The target is a polyisoprenoid-binding protein from Micrococcaceae, and the sequence used may be a single domain of it. The site combines charged side chains on its strands with largely nonpolar residues in neighbouring loops.

Target sequence: MSALPLNLTPGTWNLDAAHTEIGFSVRHAAIARTRGRFTADSGVLTVGETLDDTKLEVTLNVASVNTSNQGRDEHLRSADFFDTETHPKAHFVSTKISGEGSALTVEGEFTLRGTTKPLTLEVDFAGVVTDPMGATRCGGEATAELSRKEFGLTWNAALETGGVMVGDKVRLQIDAEFIKDNA

Starting minibinder, 92 residues: SLSLEERMRLFVEEAARRYMPKLPELLGVSEEEVEELREAVAEELRELVRRAVESDPEYLRFSDEEEREEMQELYVILAFLRAREKARRRQQ

Backbone model:
């Protein structure tokens, strides 16, 4: 059994999408890294008496992909890559949450483009505060690494383009906030 | 520990050794064309890696050897395409 982090209390905590950012980066042969972000759609952290009884579910909007390049973002949304018309959402559902103090590990299943694979988040829990409006908030930073090819996100460099030559490993950097539900 | 310059040199040397011979298979180009461009490709490869490291000094700190090898392959492919494009432009 893993104890809850300090001041994290049992109950339902809802993701504050407006204060949550899901960043990613991937190596690119022409430049050091390509970086982007997604917005979260929704999420629920159901906190039990211990971490063993705690569950995280998050949905993100894949069409929200933003690499600060409109042409690249349109390509990423297309059937060649994310195919957001068919697969508009990605989902994470935790299977085990463990840790000590502020260092947490969230194991789960990530579904992207219709494929589900294990994904582990390494979390630095930032704590719990009461905001000026009286809401109880918690937050943290998470990192993960995934293989885009495992989700069918395969991409061949074209001989004639020389343009986009992107590595398989995708680093995720997530900043998330949750608000405790009054009910 | 290796300096940044040594790490760059080893990355480039290993990439060339591992993936230059595979370019015919990877790109469907002839072995003759690869040989004709060998020195130009090596020069492009060094320049591309140098620019990547200048943008991100931690670029060559890979999670594992598989990631390192993948990036070496991509860099050699890109270096070849750039060298070939430059050679084709000089012939116009």
């Amino acid at each position: 059994m893993s104890a809850l982090p300090l001041n994290l209390t049992p109950g339902t905590w809802n993701l504050d999408a407006a204060h949550t950012e899901i960043g990613f980066s991937v190596r690119h042969a022409a430049i050091a890294r390509t970086r982007g972000r997604f917005t979260a759609d929704s999420g629920v952290l159901t906190v039990g008496e211990t971490l063993d009884d705690t569950k995280l579910e998050v949905t993100l909007n894949v069409a929200s992909v933003n690499t600060s390049n409109q042409g690249r973002d349109e390509h990423l949304r297309s059937a060649d890559f994310f195919d957001t018309e068919t697969h508009p959402k990605a989902h994470f559902v935790s299977t085990k949450i463990s840790g000590e103090g502020s260092a947490l590990t969230v194991e789960g299943e990530f579904t992207l483009r219709g494929t589900t694979k294990p994904l582990t988040l390494e979390v630095d829990f930032a704590g719990v505060v009461t905001d000026p409006m009286g809401a109880t908030r918690c937050g943290g930073e998470a990192t993960a690494e995934l293989s885009r090819k495992e989700f069918g996100l395969t991409w061949n460099a074209a001989l004639e383009t020389g343009g986009v030559m992107v590595g398989d490993k995708v680093r995720l950097q997530i900043d998330a906030e949750f608000i405790k539900d009054n009910a | 520990s290796l300096s940044l310059e040594e790490r760059m040199r080893l990355f480039v040397e290993e990439a060339a050794r591992r993936y230059m011979p595979k370019l015919p298979e990877l790109l469907g180009v002839s072995e003759e064309e690869v040989e004709e461009l060998r020195e130009a490709v090596a020069e492009e490869l060094r320049e591309l890696v140098r620019r990547a490291v200048e943008s991100d000094p931690e670029y060559l700190r890979f999670s594992d050897e598989e990631e390192r090898e993948e990036m070496q392959e991509l860099y050699v492919i890109l270096a070849f395409l750039r060298a070939r494009e430059k050679a084709r432009r000089r012939q116009q």

On the target, the strands contribute Arg27, His28, Ala32, Arg33, Glu145, Lys169 and Arg171, and the loops contribute Ala29, Ala30 and the stretch from Gly163 to Asp168. The binder faces them with its third helix and the loop preceding it. All structures and binding outcomes here are computed predictions, not measurements. Each step makes substitutions in the best binder so far, called the template, and is compared with it.

Step 1 combines Y59F and F62D in the binder's loop. Tyr59 rests against target Arg27 and Ala32, forms a backbone hydrogen bond with Arg27 and hydrogen-bonds to the His28 backbone. Phe62 also lies against Arg27. Predicted binding is much weaker, and the variant cannot be placed reliably. Losing either the tyrosine hydroxyl or the ring at position 62 could be responsible.

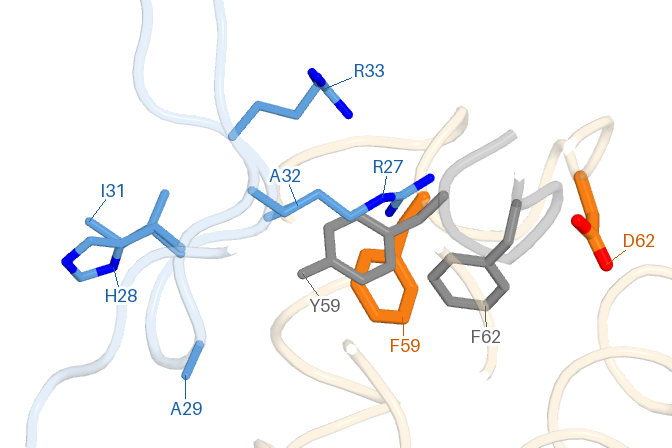
Y59F and F62D near Arg27, His28 and Ala32, with old side chains in gray, new ones in orange and target residues in blue. In every panel, a dashed line is a polar contact in that particular model; the description keeps to bonds found in a majority of the models.

Step 2, L74H, replaces a helix 3 leucine that touches target Met165. Predicted binding is essentially unchanged, and the template stays. Histidine keeps the contact, suggesting that a more polar ring can also lie against the methionine.

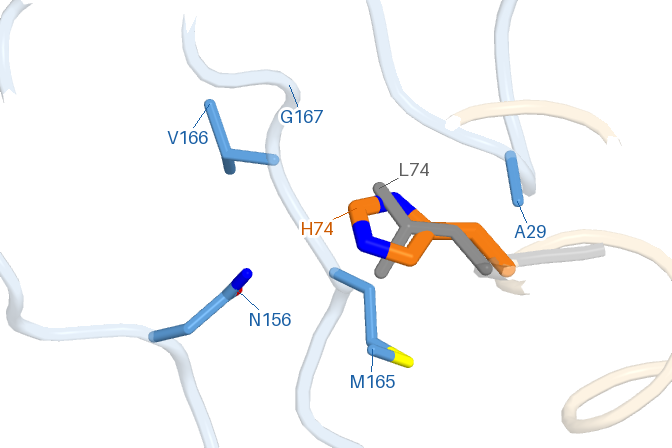
L74H beside target Met165, Val166 and Gly167.

Step 3 makes F62L alone, exchanging the ring that meets target Arg27. The variant ranks worse and has no dependable bound arrangement. Leucine is still hydrophobic, so the flat aromatic face, which suits an arginine side chain, may be what matters.

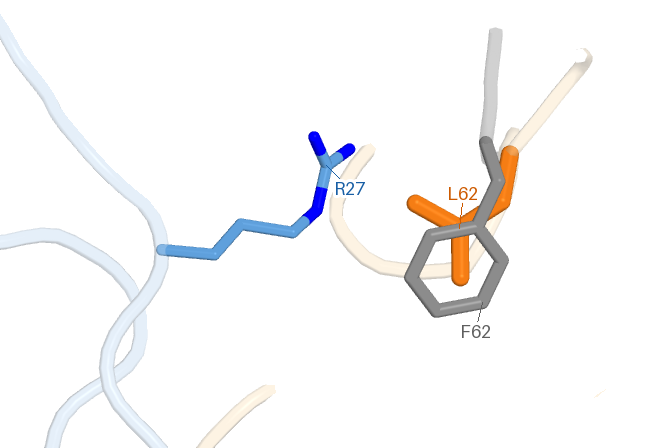
F62L with target Arg27.

In step 4, L2V alters a residue near the binder's N terminus that has no lasting contact with the target. The ranking is about the same, and the substitution is not kept. Valine likewise stays out of the interface.

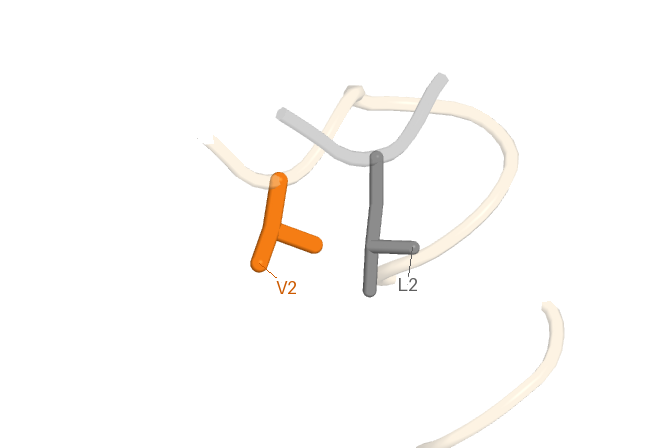
L2V, with no target residue close enough to be drawn.

Step 5 pairs E67K with L78F in helix 3. Binder Glu67 forms a salt bridge with target Arg27, touches Lys169 and sits near the like-charged Glu145, while Leu78 contacts target Ala29, Ala30 and Met165. The pair is predicted to impair binding severely, leaving the pose uncertain. Lysine may be repelled by Arg27 and Lys169, and phenylalanine may crowd the target's loops, but the effects cannot be separated.

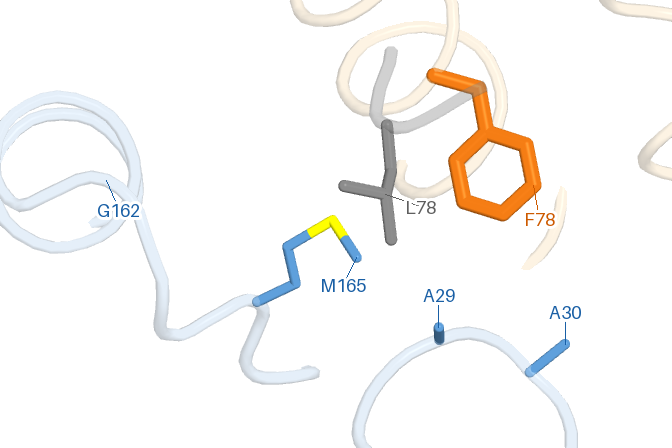
L78F near target Ala29, Ala30 and Met165.

Step 6 introduces E67P and R84Y. Of the old residues, Glu67 pairs with target Arg27, whereas Arg84 has no consistent partner on the target. Predicted binding is greatly reduced, and no reliable complex emerges. Proline removes the charge and may distort helix 3, although a contribution from R84Y is not excluded.

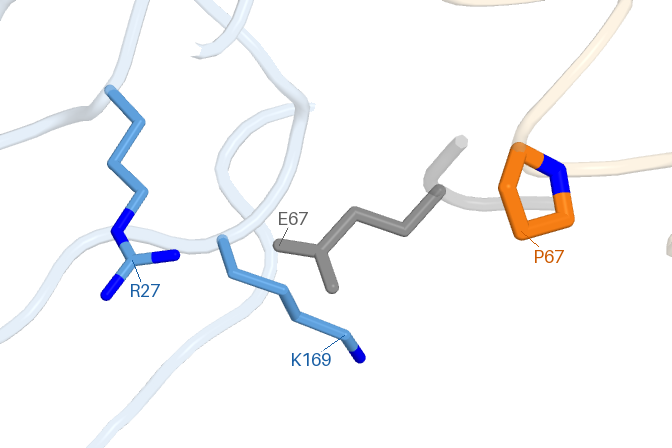
E67P near target Arg27 and Lys169.

In step 7, E67L is the only substitution, replacing the glutamate beside target Arg27 and Lys169. This variant ranks far worse, and its position on the target is unresolved. Leucine is similar in size and favors helices, which points to the lost carboxylate as the likely cause.

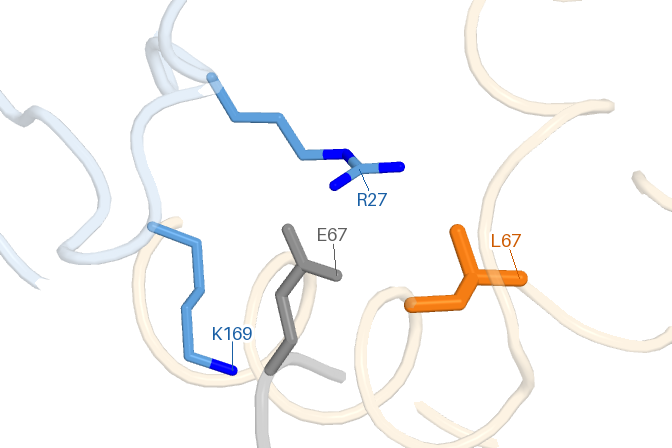
E67L near target Arg27 and Lys169, with the variant laid onto the template's pose.

Step 8 joins E67A, at the salt bridge to target Arg27, with L74T, at the contact with target Met165. Predicted binding is weaker, with no trustworthy pose. Loss of the acid is again a plausible reason, and the shorter threonine may also cover Met165 poorly.

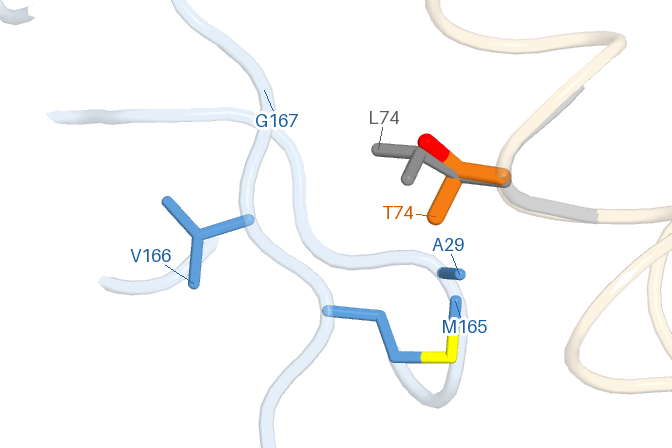
L74T near target Met165, Val166 and Gly167, with the variant laid onto the template's pose.

Step 9 makes M71V and Y75L in helix 3. Binder Met71 lies against target Arg27, and Tyr75 both touches target Ala29 and hydrogen-bonds to its backbone. Together they are predicted to impair binding, and the new contacts cannot be assigned. Valine has less reach and leucine lacks the ring and hydroxyl, so either might loosen the fit.

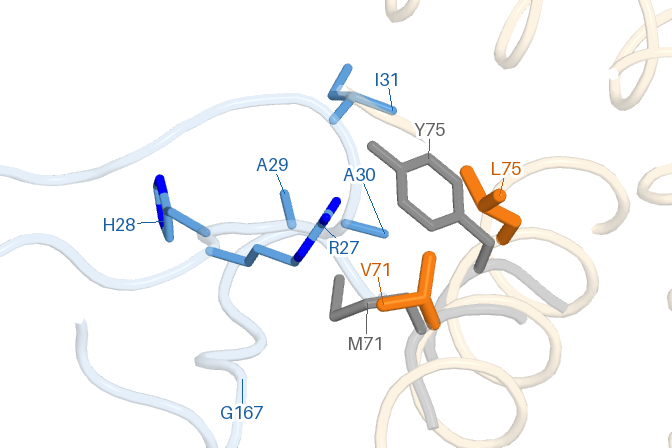
M71V and Y75L near target Arg27, His28 and Ala29.

Step 10 combines S63Y and L78D. The binder's loop residue Ser63 hydrogen-bonds to target Glu145, and Leu78 sits among target Ala29, Ala30 and Met165. The design ranks worse and is not placed with confidence. A bulky tyrosine may fail to reproduce the serine's bond, or aspartate may be poorly accommodated in nonpolar surroundings.

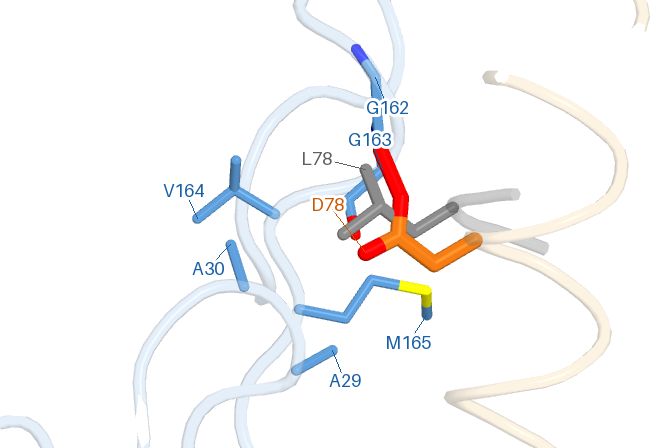
L78D near target Ala29, Ala30 and Met165.

Step 11, E67V, returns to the glutamate that pairs with target Arg27. Predicted binding is far weaker, and the bound geometry is uncertain. As with the other replacements here, the likely cost is the missing negative charge beside target Arg27 and Lys169.

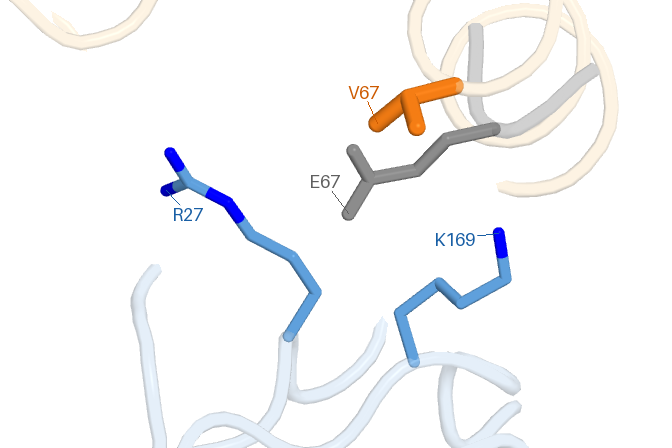
E67V with target Arg27 and Lys169.

In step 12, L78A shortens the side chain that touches target Ala29, Ala30 and Met165. Predicted binding is much stronger, and this variant becomes the template. Alanine retains only the Met165 contact, and the hydrogen bonds from binder Tyr59 and Tyr75 to the backbones of target His28 and Ala29 disappear. These losses do not explain the gain. Possibly a small nonpolar residue lets helix 3 settle more comfortably against the loops, an advantage that phenylalanine and aspartate would not share.

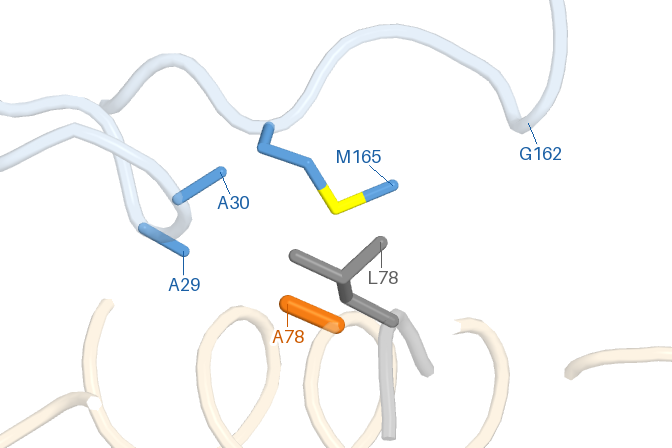
L78A near target Ala29, Ala30 and Met165.

Step 13 makes M71N at the methionine lying against target Arg27. Predicted binding is sharply reduced, and no convincing pose is found. Asparagine, like the valine tried earlier, is shorter than methionine, so a long nonpolar chain may be needed alongside the arginine.

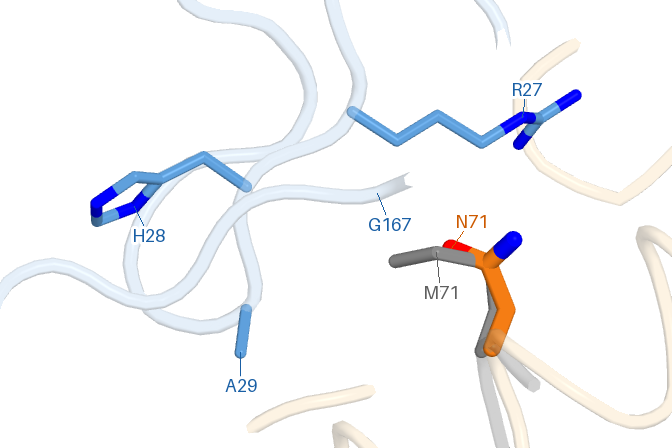
M71N near target Arg27, His28 and Ala29.

Step 14, Y75F, removes the hydroxyl from a tyrosine that in this template simply rests against target Ala29. The variant ranks worse. Phenylalanine keeps that contact, binder Arg51 and Tyr59 gain hydrogen bonds to the backbones of target Ala30 and His28, and binder Ile77 reaches target Leu159. The contacts therefore do not account for the decline.

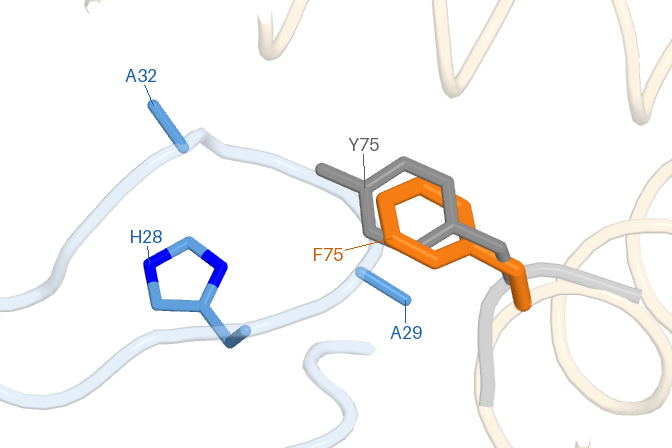
Y75F beside target His28, Ala29 and Ala32.

Step 15 makes D56E and R61N in the binder's loop. In the template, Asp56 forms a salt bridge with target Arg33, and Arg61 has a backbone hydrogen bond with target Arg27. Predicted binding is improved, and both substitutions enter the template. Glu56 now pairs with target Arg171 as well as Arg33, while Asn61 only grazes Arg27. The longer acid may help, as may removing a positive charge near a basic surface, but neither substitution is tested alone.

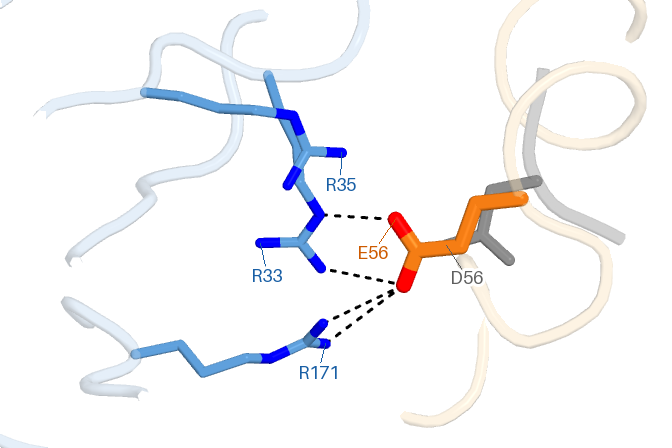
D56E with target Arg33, Arg35 and Arg171.

In step 16, E70L replaces a helix 3 glutamate that touches target Gly167 and Asp168 and hydrogen-bonds to the Asp168 backbone. Predicted binding is about the same, so the template is retained. Leucine touches the same residues without the hydrogen bond. Binder Glu67 gives up its salt bridge with target Arg27 and moves away from Glu145, bonding instead to the Asp168 backbone, close to that residue's like charge. Binder Asn61 gains a backbone hydrogen bond with Arg27. These exchanges may offset one another, and they suggest that Glu67 has more than one useful partner.

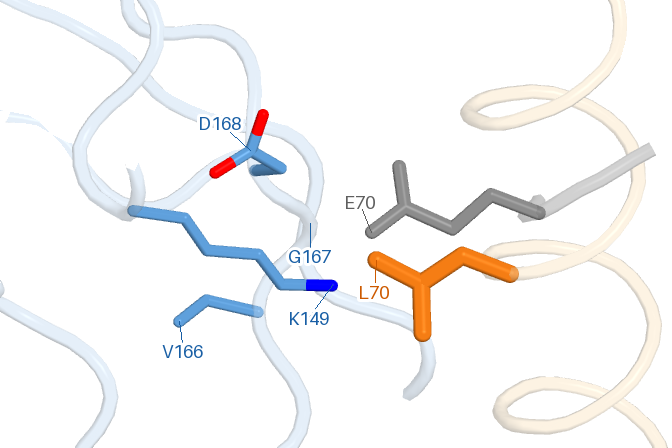
E70L near target Lys149, Gly167 and Asp168.

Step 17, Y59M, replaces the tyrosine that rests against target Arg27 and Ala32. In this template it forms a backbone hydrogen bond with Arg27 and also bonds to the Ala32 backbone. The substitution is predicted to impair binding greatly, and the pose becomes unreliable. Methionine could still make main-chain bonds, so the missing ring or hydroxyl is the likelier cause. The hydroxyl is also absent in the Y59F variant.

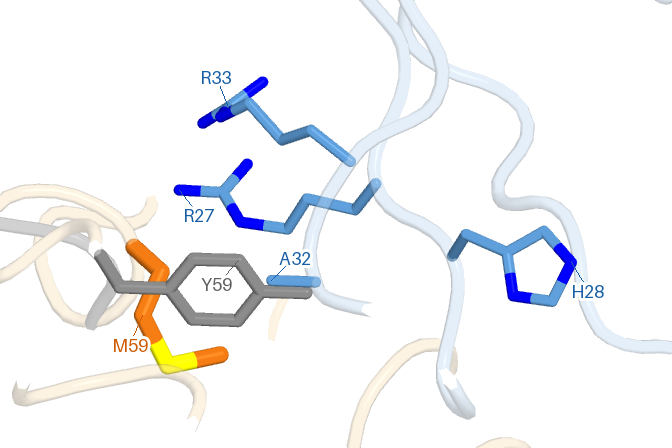
Y59M near target Arg27, His28, Ala32 and Arg33, with the variant laid onto the template's pose.

The best design overall is that of step 15, carrying D56E, R61N and L78A. It ranks far better than the starting binder, and its interface is predicted with confidence.

Final sequence: SLSLEERMRLFVEEAARRYMPKLPELLGVSEEEVEELREAVAEELRELVRRAVESEPEYLNFSDEEEREEMQELYVIAAFLRAREKARRRQQ

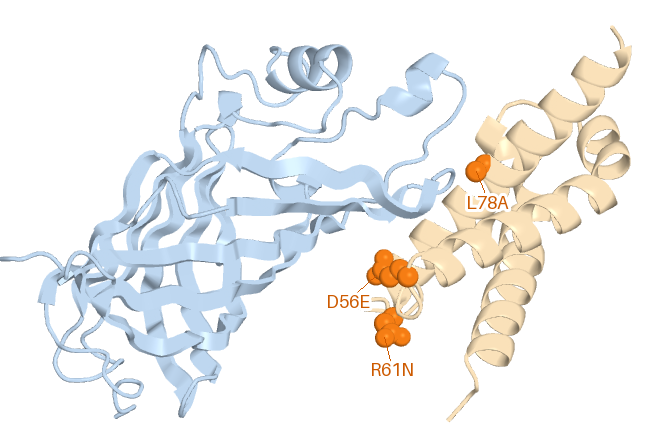
The final complex, with the target in pale blue, the binder in pale orange and side chains that differ from the start as orange spheres.

For this target, the predictions favor a binder that surrounds target Arg27 with tyrosine at position 59, an aromatic ring at 62, a long nonpolar chain at 71 and glutamate at 67. Other polar contacts in the best model join binder Glu56 to target Arg33 and Arg171, Ser63 to Glu145, and Asp64 to Lys169, although their individual worth is untested. Facing target Ala29 and Met165, the predictions favor tyrosine at binder position 75 and a small nonpolar residue at 78, where alanine gives the largest gain. Position 74 tolerates leucine or histidine, and position 70 glutamate or leucine. They argue against removing the acid at 67, shortening residue 71, exchanging the aromatic residues at 59, 62 and 75 for those tried, or adding bulk at 78.